# Design review: a nanobody against the helix and loop of EcaC

This site on EcaC, from Kibdelosporangium sp. MJ126-NF4, posed a problem of mixed chemistry. An alanine-rich helix end offered little but methyl groups and backbone, while acidic, amide and aromatic side chains lay close by. A binder had to cover the nonpolar surface without leaving polar groups buried and unpaired.

Target sequence: MGMAARPIMQQPVDEKDHQRVREIVAEMDAALADLDATRFDARFTADAVFTTPAGQRFVGWEDITAYHQQALAAAPDGYRSHYTIDRLAFPTTDVAVVWVRQQVSLAEGTFSNVGTWVLIKKENTWWIHTIQNTGVK

Starting nanobody (VHH) sequence: QVQLVESGGGLVQSGDSLRLSCTASGRSISTLSLGWYRQAPGKRRELVADINSGGRTNYADSVKGRFTISRDNTKDTVYLQMNSLKPEDTAVYYCNAFSFRTYDNYWGKGTQVTVSS

The two are predicted to dock like this:
Amino acid sequence: MGMAARPIMQQPVDEKDHQRVREIVAEMDAALADLDATRFDARFTADAVFTTPAGQRFVGWEDITAYHQQALAAAPDGYRSHYTIDRLAFPTTDVAVVWVRQQVSLAEGTFSNVGTWVLIKKENTWWIHTIQNTGVK
Amino acid sequence: QVQLVESGGGLVQSGDSLRLSCTASGRSISTLSLGWYRQAPGKRRELVADINSGGRTNYADSVKGRFTISRDNTKDTVYLQMNSLKPEDTAVYYCNAFSFRTYDNYWGKGTQVTVSS
């Protein structure tokens, strides 16, 4: 039995906001190419939540960046990462949801994970509040 | 599942050496990135040294020139040789293994190192 009609949440958005969210994803991609955790974590909020493809959860920017600093310092030789945006939506004018695919290249092959990123605009600046990753089998 | 078991901790005097070992069971370590971390009471866990699958190493500034990380993939073991120990090296030392393929992150239970003055 249906309840009420299902709303469409997608809002018309300023092209500057659409472009800025895409730029944040590109900035993080470039940071990984340089193995630079400081730049990778630059856009997280202080209370952000990051969940790895293995289900490990880090709460707060300090824990997130400590994890990324440690992991990237020990990255295997030849590690490469590339993000692709599968979909970008704005359920409100101040909230963006990005569906991101990460392809990882290692000596033993290429592997993927997918992620849902929630970004929030505050005082005309876009911040990443949540990244939830899932491994692709 | 990977289990990591540290050994070699103990009480030593300033200037002494110790060698920590960490043996993995459940899978080969050959594709894992490995590390040693330490945590003193009231402090955050900090990196001491790591070694990637290809043997490239990194060290915290506070231990450079005194500590050496190494791995023996045939024994599934990572080592930390600690020379010229100081009281400020006193901590619980934890072994870590990380897979960039699966993002699995494994931790040992730790071994206590105490350096008396």

All structures and binding effects described here were computed by a predictive model, and none was measured. Numbering is sequential along each chain and follows no antibody scheme.

In the starting model, the nanobody's CDR1 and CDR2 loops met target residues Ala73 to Asp77, while CDR3 reached from the helix to the neighbouring strands. Each candidate was made from the best design so far, called the parent, and compared with it. All mutations were in the binder.

## CDR1, CDR2 and the helix end

The predicted outcome of p.Ser33Trp was a large loss of binding. In the parent, this CDR1 serine lay against target Ala74 and hydrogen-bonded to its backbone. The tryptophan candidate could not be placed reliably, plausibly because an indole needed more room than this close approach allowed.

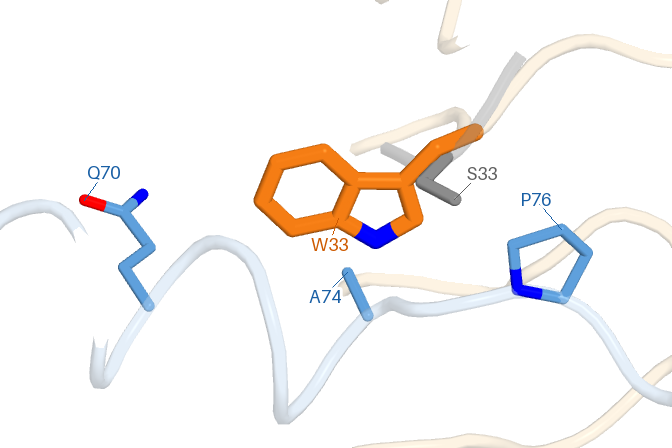
The p.Ser33Trp site, with the old side chain in gray, the new one in orange, and target Gln70, Ala74 and Pro76 in blue. Each close-up shows one of several predicted models, with close polar atoms joined by dashes; the text counts only contacts that most of the models share.

The verdict on p.Asn58Arg was improved predicted binding, and this candidate became the parent. In CDR2, the asparagine's hydrogen bond to the backbone of target Ala73 gave way to packing against that residue, which suits arginine's long aliphatic stem. Binder Asn96 and Phe98 gained contacts with target Gln70, while binder Tyr37 lost its own and Ser33 lost its backbone bond. The benefit may therefore have involved a wider resettling of the interface.

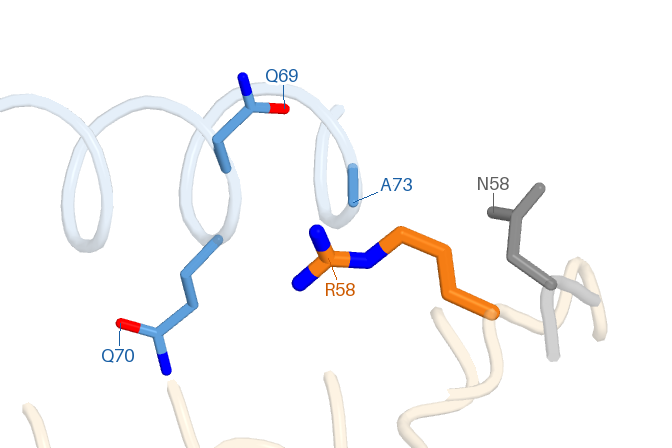
The p.Asn58Arg mutation beside target Gln69, Gln70 and Ala73.

Swapped into the parent, p.Asp50Tyr severely impaired modelled binding. The CDR2 aspartate had only grazed target Ala73, whereas tyrosine hydrogen-bonded to target Gln70 and rested against it and Ala74. However, binder Phe98 lost its packing on those same residues, suggesting that the new ring displaced a more valuable contact.

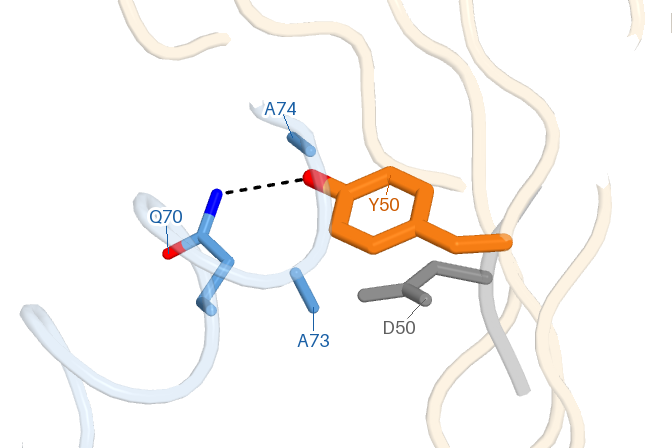
The p.Asp50Tyr mutation with target Gln70, Ala73 and Ala74.

With p.Asn52Tyr applied, binding was expected to fall sharply. The CDR2 asparagine had touched target Ala74 and hydrogen-bonded to the backbone of Ala75. No dependable complex emerged with tyrosine, whose long, rigid side chain probably could not reproduce that short polar contact.

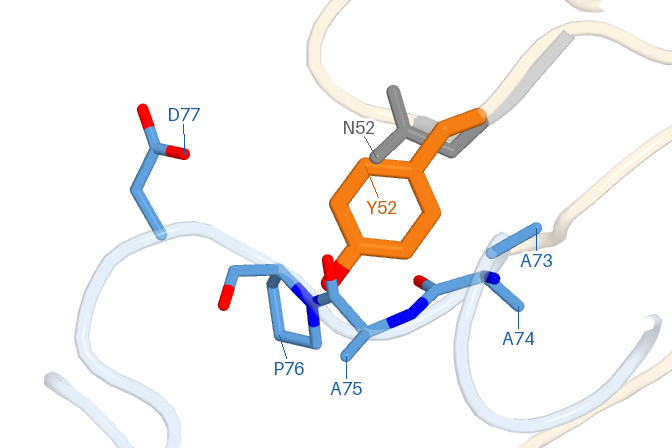
The p.Asn52Tyr candidate laid onto the parent's pose, with target residues Ala73 to Asp77.

The p.Ser33Thr candidate fell far short of the parent in predicted binding. The serine had still rested against target Ala74, but with threonine the binding arrangement became uncertain. Threonine keeps the hydroxyl and adds only a methyl branch, so this result, together with tryptophan's, suggested very little spare room.

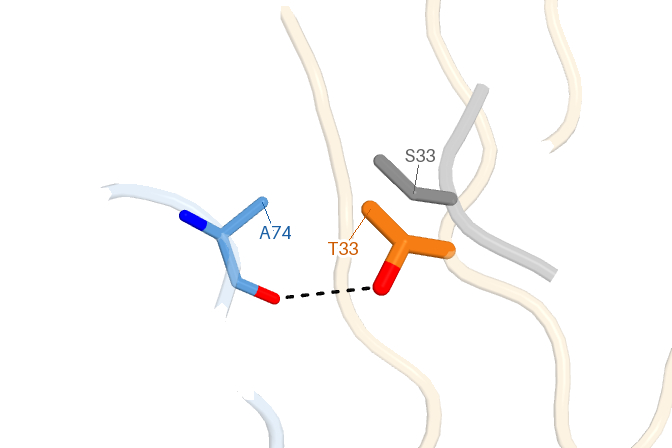
The p.Ser33Thr mutation next to target Ala74.

## CDR3 and the CDR2 contacts near target Asp77

The computed outcome of p.Phe98Tyr/p.Asn105Leu, both in CDR3, was a large loss of binding. Binder Tyr98 added a hydrogen bond to target Tyr67 but lacked phenylalanine's packing on Gln70 and Ala74. Binder Leu105 found no lasting partner, and target Gln70 lost its hydrogen bonds to binder Asn105 and Asn96. Stripping that amide of partners was a plausible cause, though this candidate alone could not separate the mutations.

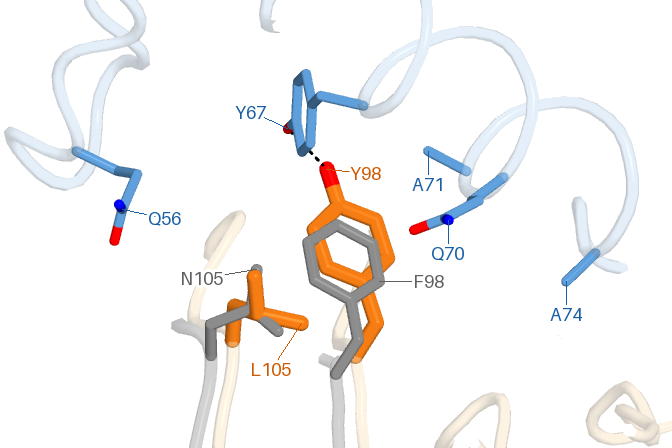
The p.Phe98Tyr/p.Asn105Leu pair with target Gln56, Tyr67, Gln70, Ala71 and Ala74.

The verdict on p.Arg56Asp was greatly reduced predicted binding. This CDR2 arginine had formed a salt bridge with target Asp77 and a hydrogen bond to the backbone of Ala75. The model gave no trustworthy placement with aspartate, perhaps because a carboxylate was repelled by the target's acid and nearby backbone carbonyls.

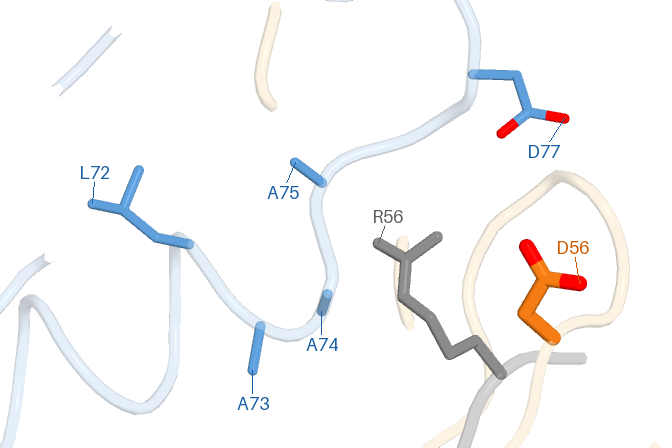
The p.Arg56Asp mutation near target Ala73, Ala75 and Asp77.

Introduced into the parent, p.Asn52Glu strongly weakened modelled binding. Glutamate gave up asparagine's contacts with target Ala74 and Ala75, lying instead against Pro76 with its charge close to Asp77. Repulsion probably contributed, but the earlier loss with neutral tyrosine suggested that the small amide's fit also mattered.

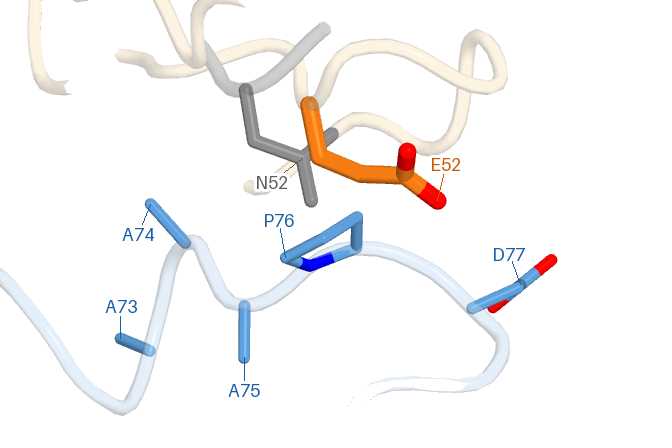
The p.Asn52Glu mutation alongside target residues Ala73 to Asp77.

With p.Phe100Met/p.Thr102Met applied in CDR3, predicted binding was roughly maintained, and the parent was kept. Binder Met100 preserved phenylalanine's packing on target Ala75, Tyr79 and Leu106, but not on Ala71, Ala74 or Pro76. Binder position 102 only brushed target Ala54 with either side chain. The nonpolar patch apparently did not require an aromatic partner, although offsetting effects could not be excluded.

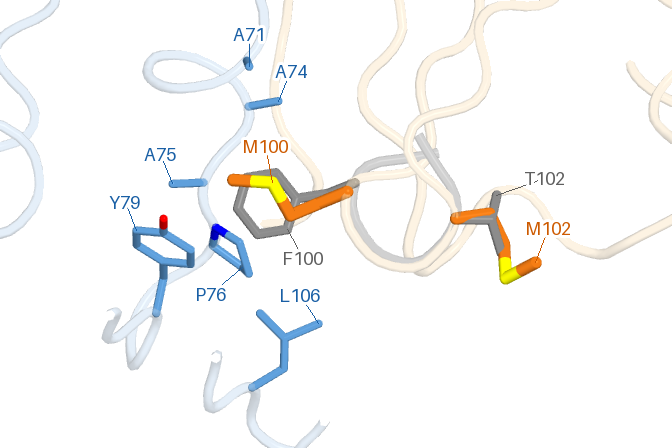
The p.Phe100Met/p.Thr102Met pair with target Ala71, Ala75, Tyr79 and Leu106.

The p.Arg56Phe candidate about matched the parent in predicted binding and was not carried forward. Phenylalanine made no persistent target contact, so the salt bridge to target Asp77 disappeared, as did the bonds from binder Arg56 and Asn52 to the target's Ala75 backbone. Aspartate's harm at this position thus seemed to come from what it introduced more than from arginine's removal.

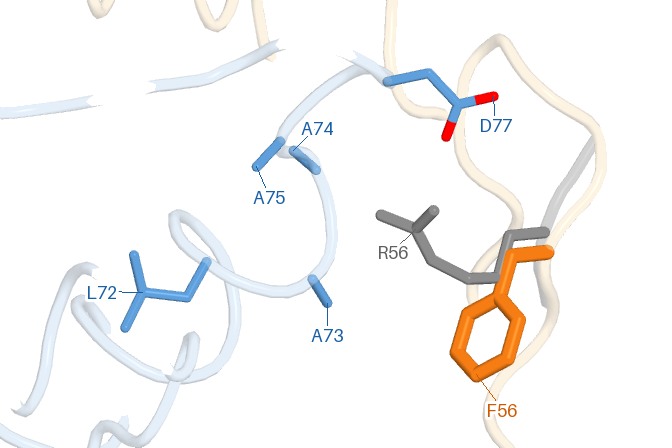
The p.Arg56Phe mutation near target Ala73, Ala75 and Asp77.

The predicted outcome of p.Phe98Tyr alone was a gain in binding, making it the new parent. The ring kept its packing on target Tyr67, Gln70, Ala71 and Ala74 while adding a hydrogen bond to Tyr67. The earlier paired candidate differed from this one only by p.Asn105Leu, which implicated the leucine in that loss and supported a polar partner for target Gln70.

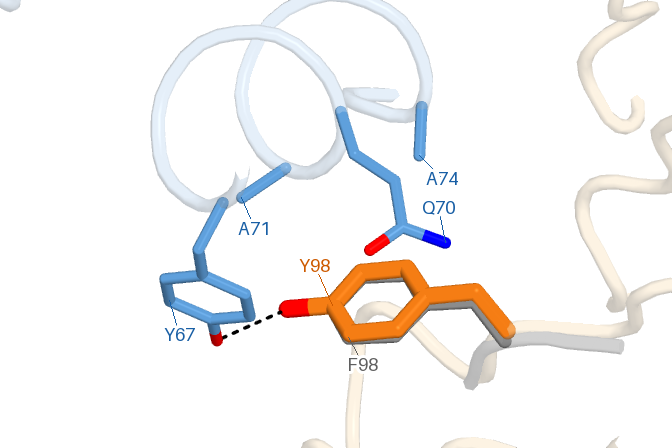
The p.Phe98Tyr mutation against target Tyr67, Gln70, Ala71 and Ala74.

The verdict on p.Arg56Tyr was essentially unchanged modelled binding, so the parent stood. Arginine's salt bridge and its bonds to the backbone of target Ala73 and Ala75 gave way to a glancing contact with Asp77. Binder Asn52 again lost its backbone bond. The contacts did not explain why these losses cost so little.

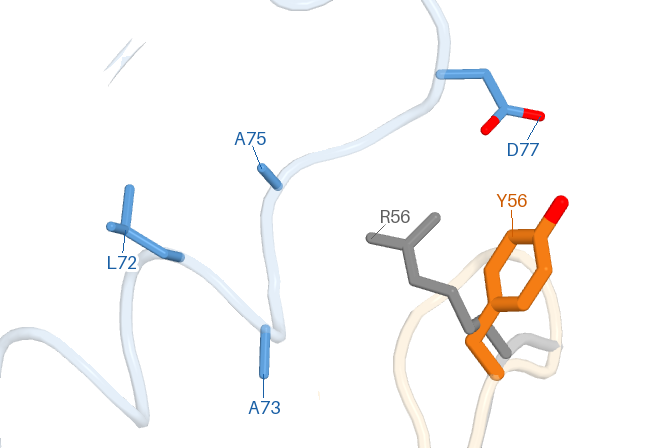
The p.Arg56Tyr mutation with target Leu72, Ala73, Ala75 and Asp77.

## The target loop and the adjoining helix face

Swapped into the parent, p.Gly54Glu/p.Phe100Leu boosted predicted binding, and both mutations were carried forward. In CDR2, where glycine had made no stable contact, glutamate lay against target Pro76 and Asp77 and hydrogen-bonded to the latter's backbone, despite their like charges. Binder Leu100 kept the packing on target Ala71, Ala75 and Tyr79 but released Ala74, Pro76 and Leu106, the last now met by binder Arg101. The new loop contact may have helped, but neither mutation was tested alone.

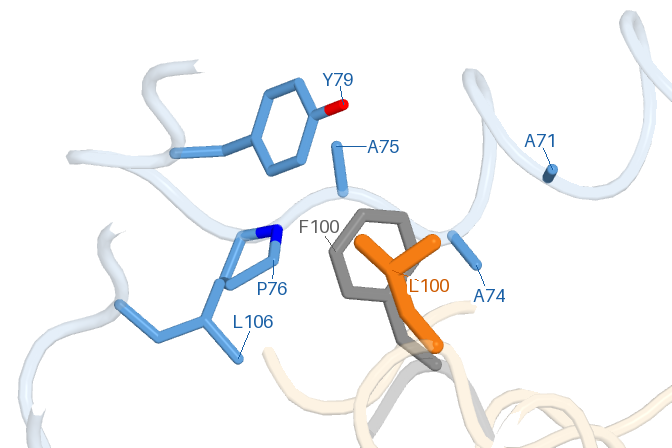
The p.Phe100Leu mutation among target Ala71, Ala74, Ala75, Pro76, Tyr79 and Leu106.

With p.Asn52Tyr/p.Glu54Lys applied, binding was expected to be much reduced. Binder Tyr52 lay against target Ala73 and Ala74 without asparagine's backbone bond. Binder Lys54 kept none of glutamate's contacts, although its charge might seem to suit target Asp77, and binder Arg56 lost its hold as well. CDR2 appeared to have slipped off the loop, but since p.Asn52Tyr had already been damaging alone, lysine's share was unclear.

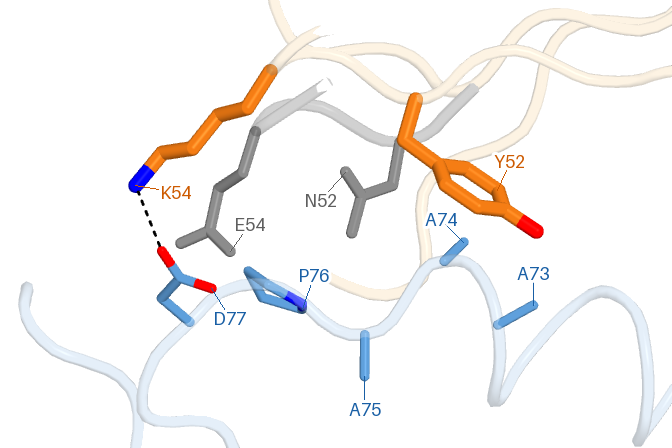
The p.Asn52Tyr/p.Glu54Lys pair beside target residues Ala73 to Asp77.

The p.Arg56Asn/p.Tyr98Asp candidate underperformed the parent by a wide predicted margin and yielded no reliable complex. It removed both the arginine that paired with target Asp77 and the ring that covered the helix face. Because binder position 56 had tolerated other neutral residues, the likelier cause was a short, charged side chain at 98, though the pair left this unproven.

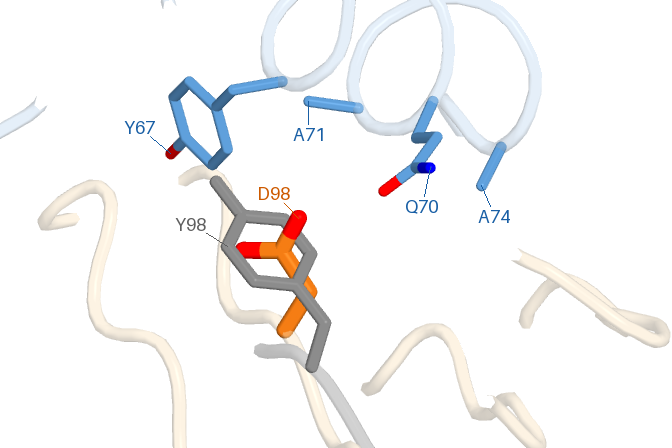
The p.Tyr98Asp mutation facing target Tyr67, Gln70, Ala71 and Ala74.

The computed outcome of p.Glu54Lys/p.Arg58Asn was a large loss of binding. In the parent, binder Glu54 had engaged target Pro76 and Asp77, and binder Arg58 had rested on target Ala73. The candidate could not be positioned with confidence. It reversed an earlier gain at 58 while flipping the charge at 54, and either or both could have been responsible.

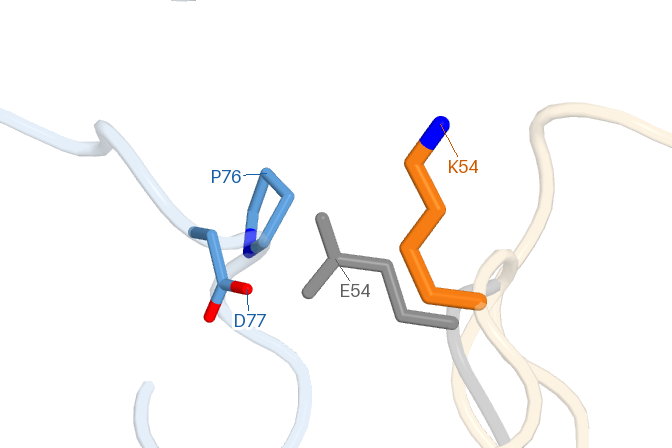
The p.Glu54Lys mutation beside target Pro76 and Asp77.

## CDR3 across the helix and strands

The verdict on p.Tyr98Pro was sharply reduced predicted binding. Tyrosine had spanned target Tyr67, Gln70, Ala71 and Ala74, and no convincing bound structure emerged with proline. Proline offers neither the broad ring nor the hydroxyl, and its constrained backbone may also have distorted CDR3.

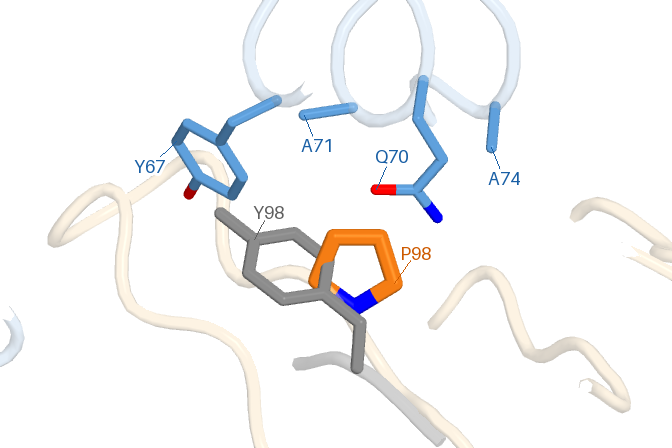
The p.Tyr98Pro mutation with target Tyr67, Gln70, Ala71 and Ala74.

Placed in the parent, p.Tyr103Leu greatly impaired modelled binding. This CDR3 tyrosine had nestled against target Pro53, Phe111 and Asn113 and hydrogen-bonded to Asn113. With leucine the complex was uncertain, suggesting that hydrophobicity alone could not replace tyrosine's reach, flat face and polar tip.

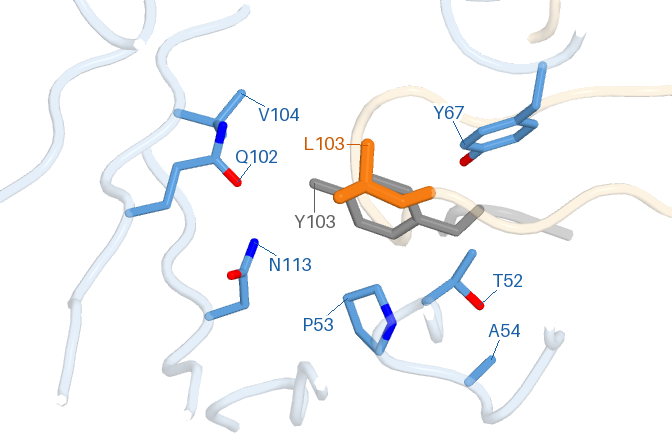
The p.Tyr103Leu mutation near target Pro53, Tyr67, Gln102, Val104 and Asn113.

## The whole interface

The best design carried p.Gly54Glu/p.Asn58Arg/p.Phe98Tyr/p.Phe100Leu. It was predicted to bind far better than the starting nanobody, and its interface was modelled with confidence.

Final sequence: QVQLVESGGGLVQSGDSLRLSCTASGRSISTLSLGWYRQAPGKRRELVADINSEGRTRYADSVKGRFTISRDNTKDTVYLQMNSLKPEDTAVYYCNAYSLRTYDNYWGKGTQVTVSS

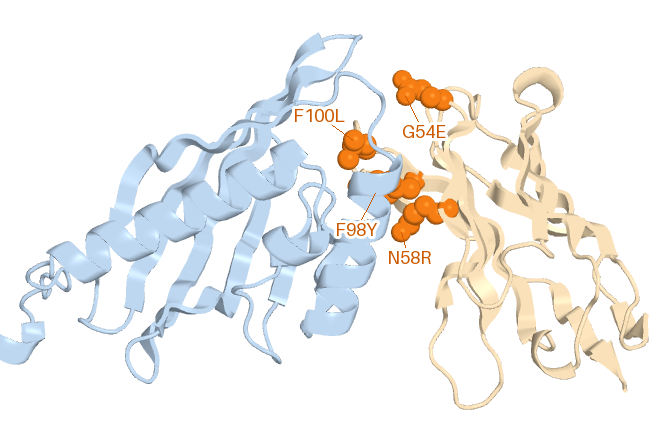
The final complex, with the target in pale blue, the binder in pale orange, and side chains that differ from the start as orange spheres.

In CDR3, the predictions favored rings with polar tips: binder Tyr98 on the target helix and binder Tyr103 against target Pro53, Phe111 and Asn113. Binder position 100 accepted phenylalanine and, in paired mutations, methionine or leucine, all nonpolar partners for target Ala75 and Tyr79. Around these, binder Asn96 and Asn105 hydrogen-bonded to target Gln70. Binder Arg101 covered target Leu106 and Phe111, and framework Arg44 paired with target Glu62 and Asp63, though neither arginine was varied.

In CDR1 and CDR2, the predictions favored compact Ser33 and Asn52 at the helix end, with the longer Arg58 against target Ala73. Binder Glu54 on the target loop was favored in combination with Leu100, while position 56 accepted arginine or a neutral aromatic.

The predictions argued against added bulk at binder positions 33, 50 and 52, an acid at 52 or 56, loss of the ring at 98 or 103, and leucine at 105. Lysine at 54 appeared only in disfavored pairs. Overall, they favored additions that preserved the close fit around the target's alanines and kept its Gln70 supplied with polar partners.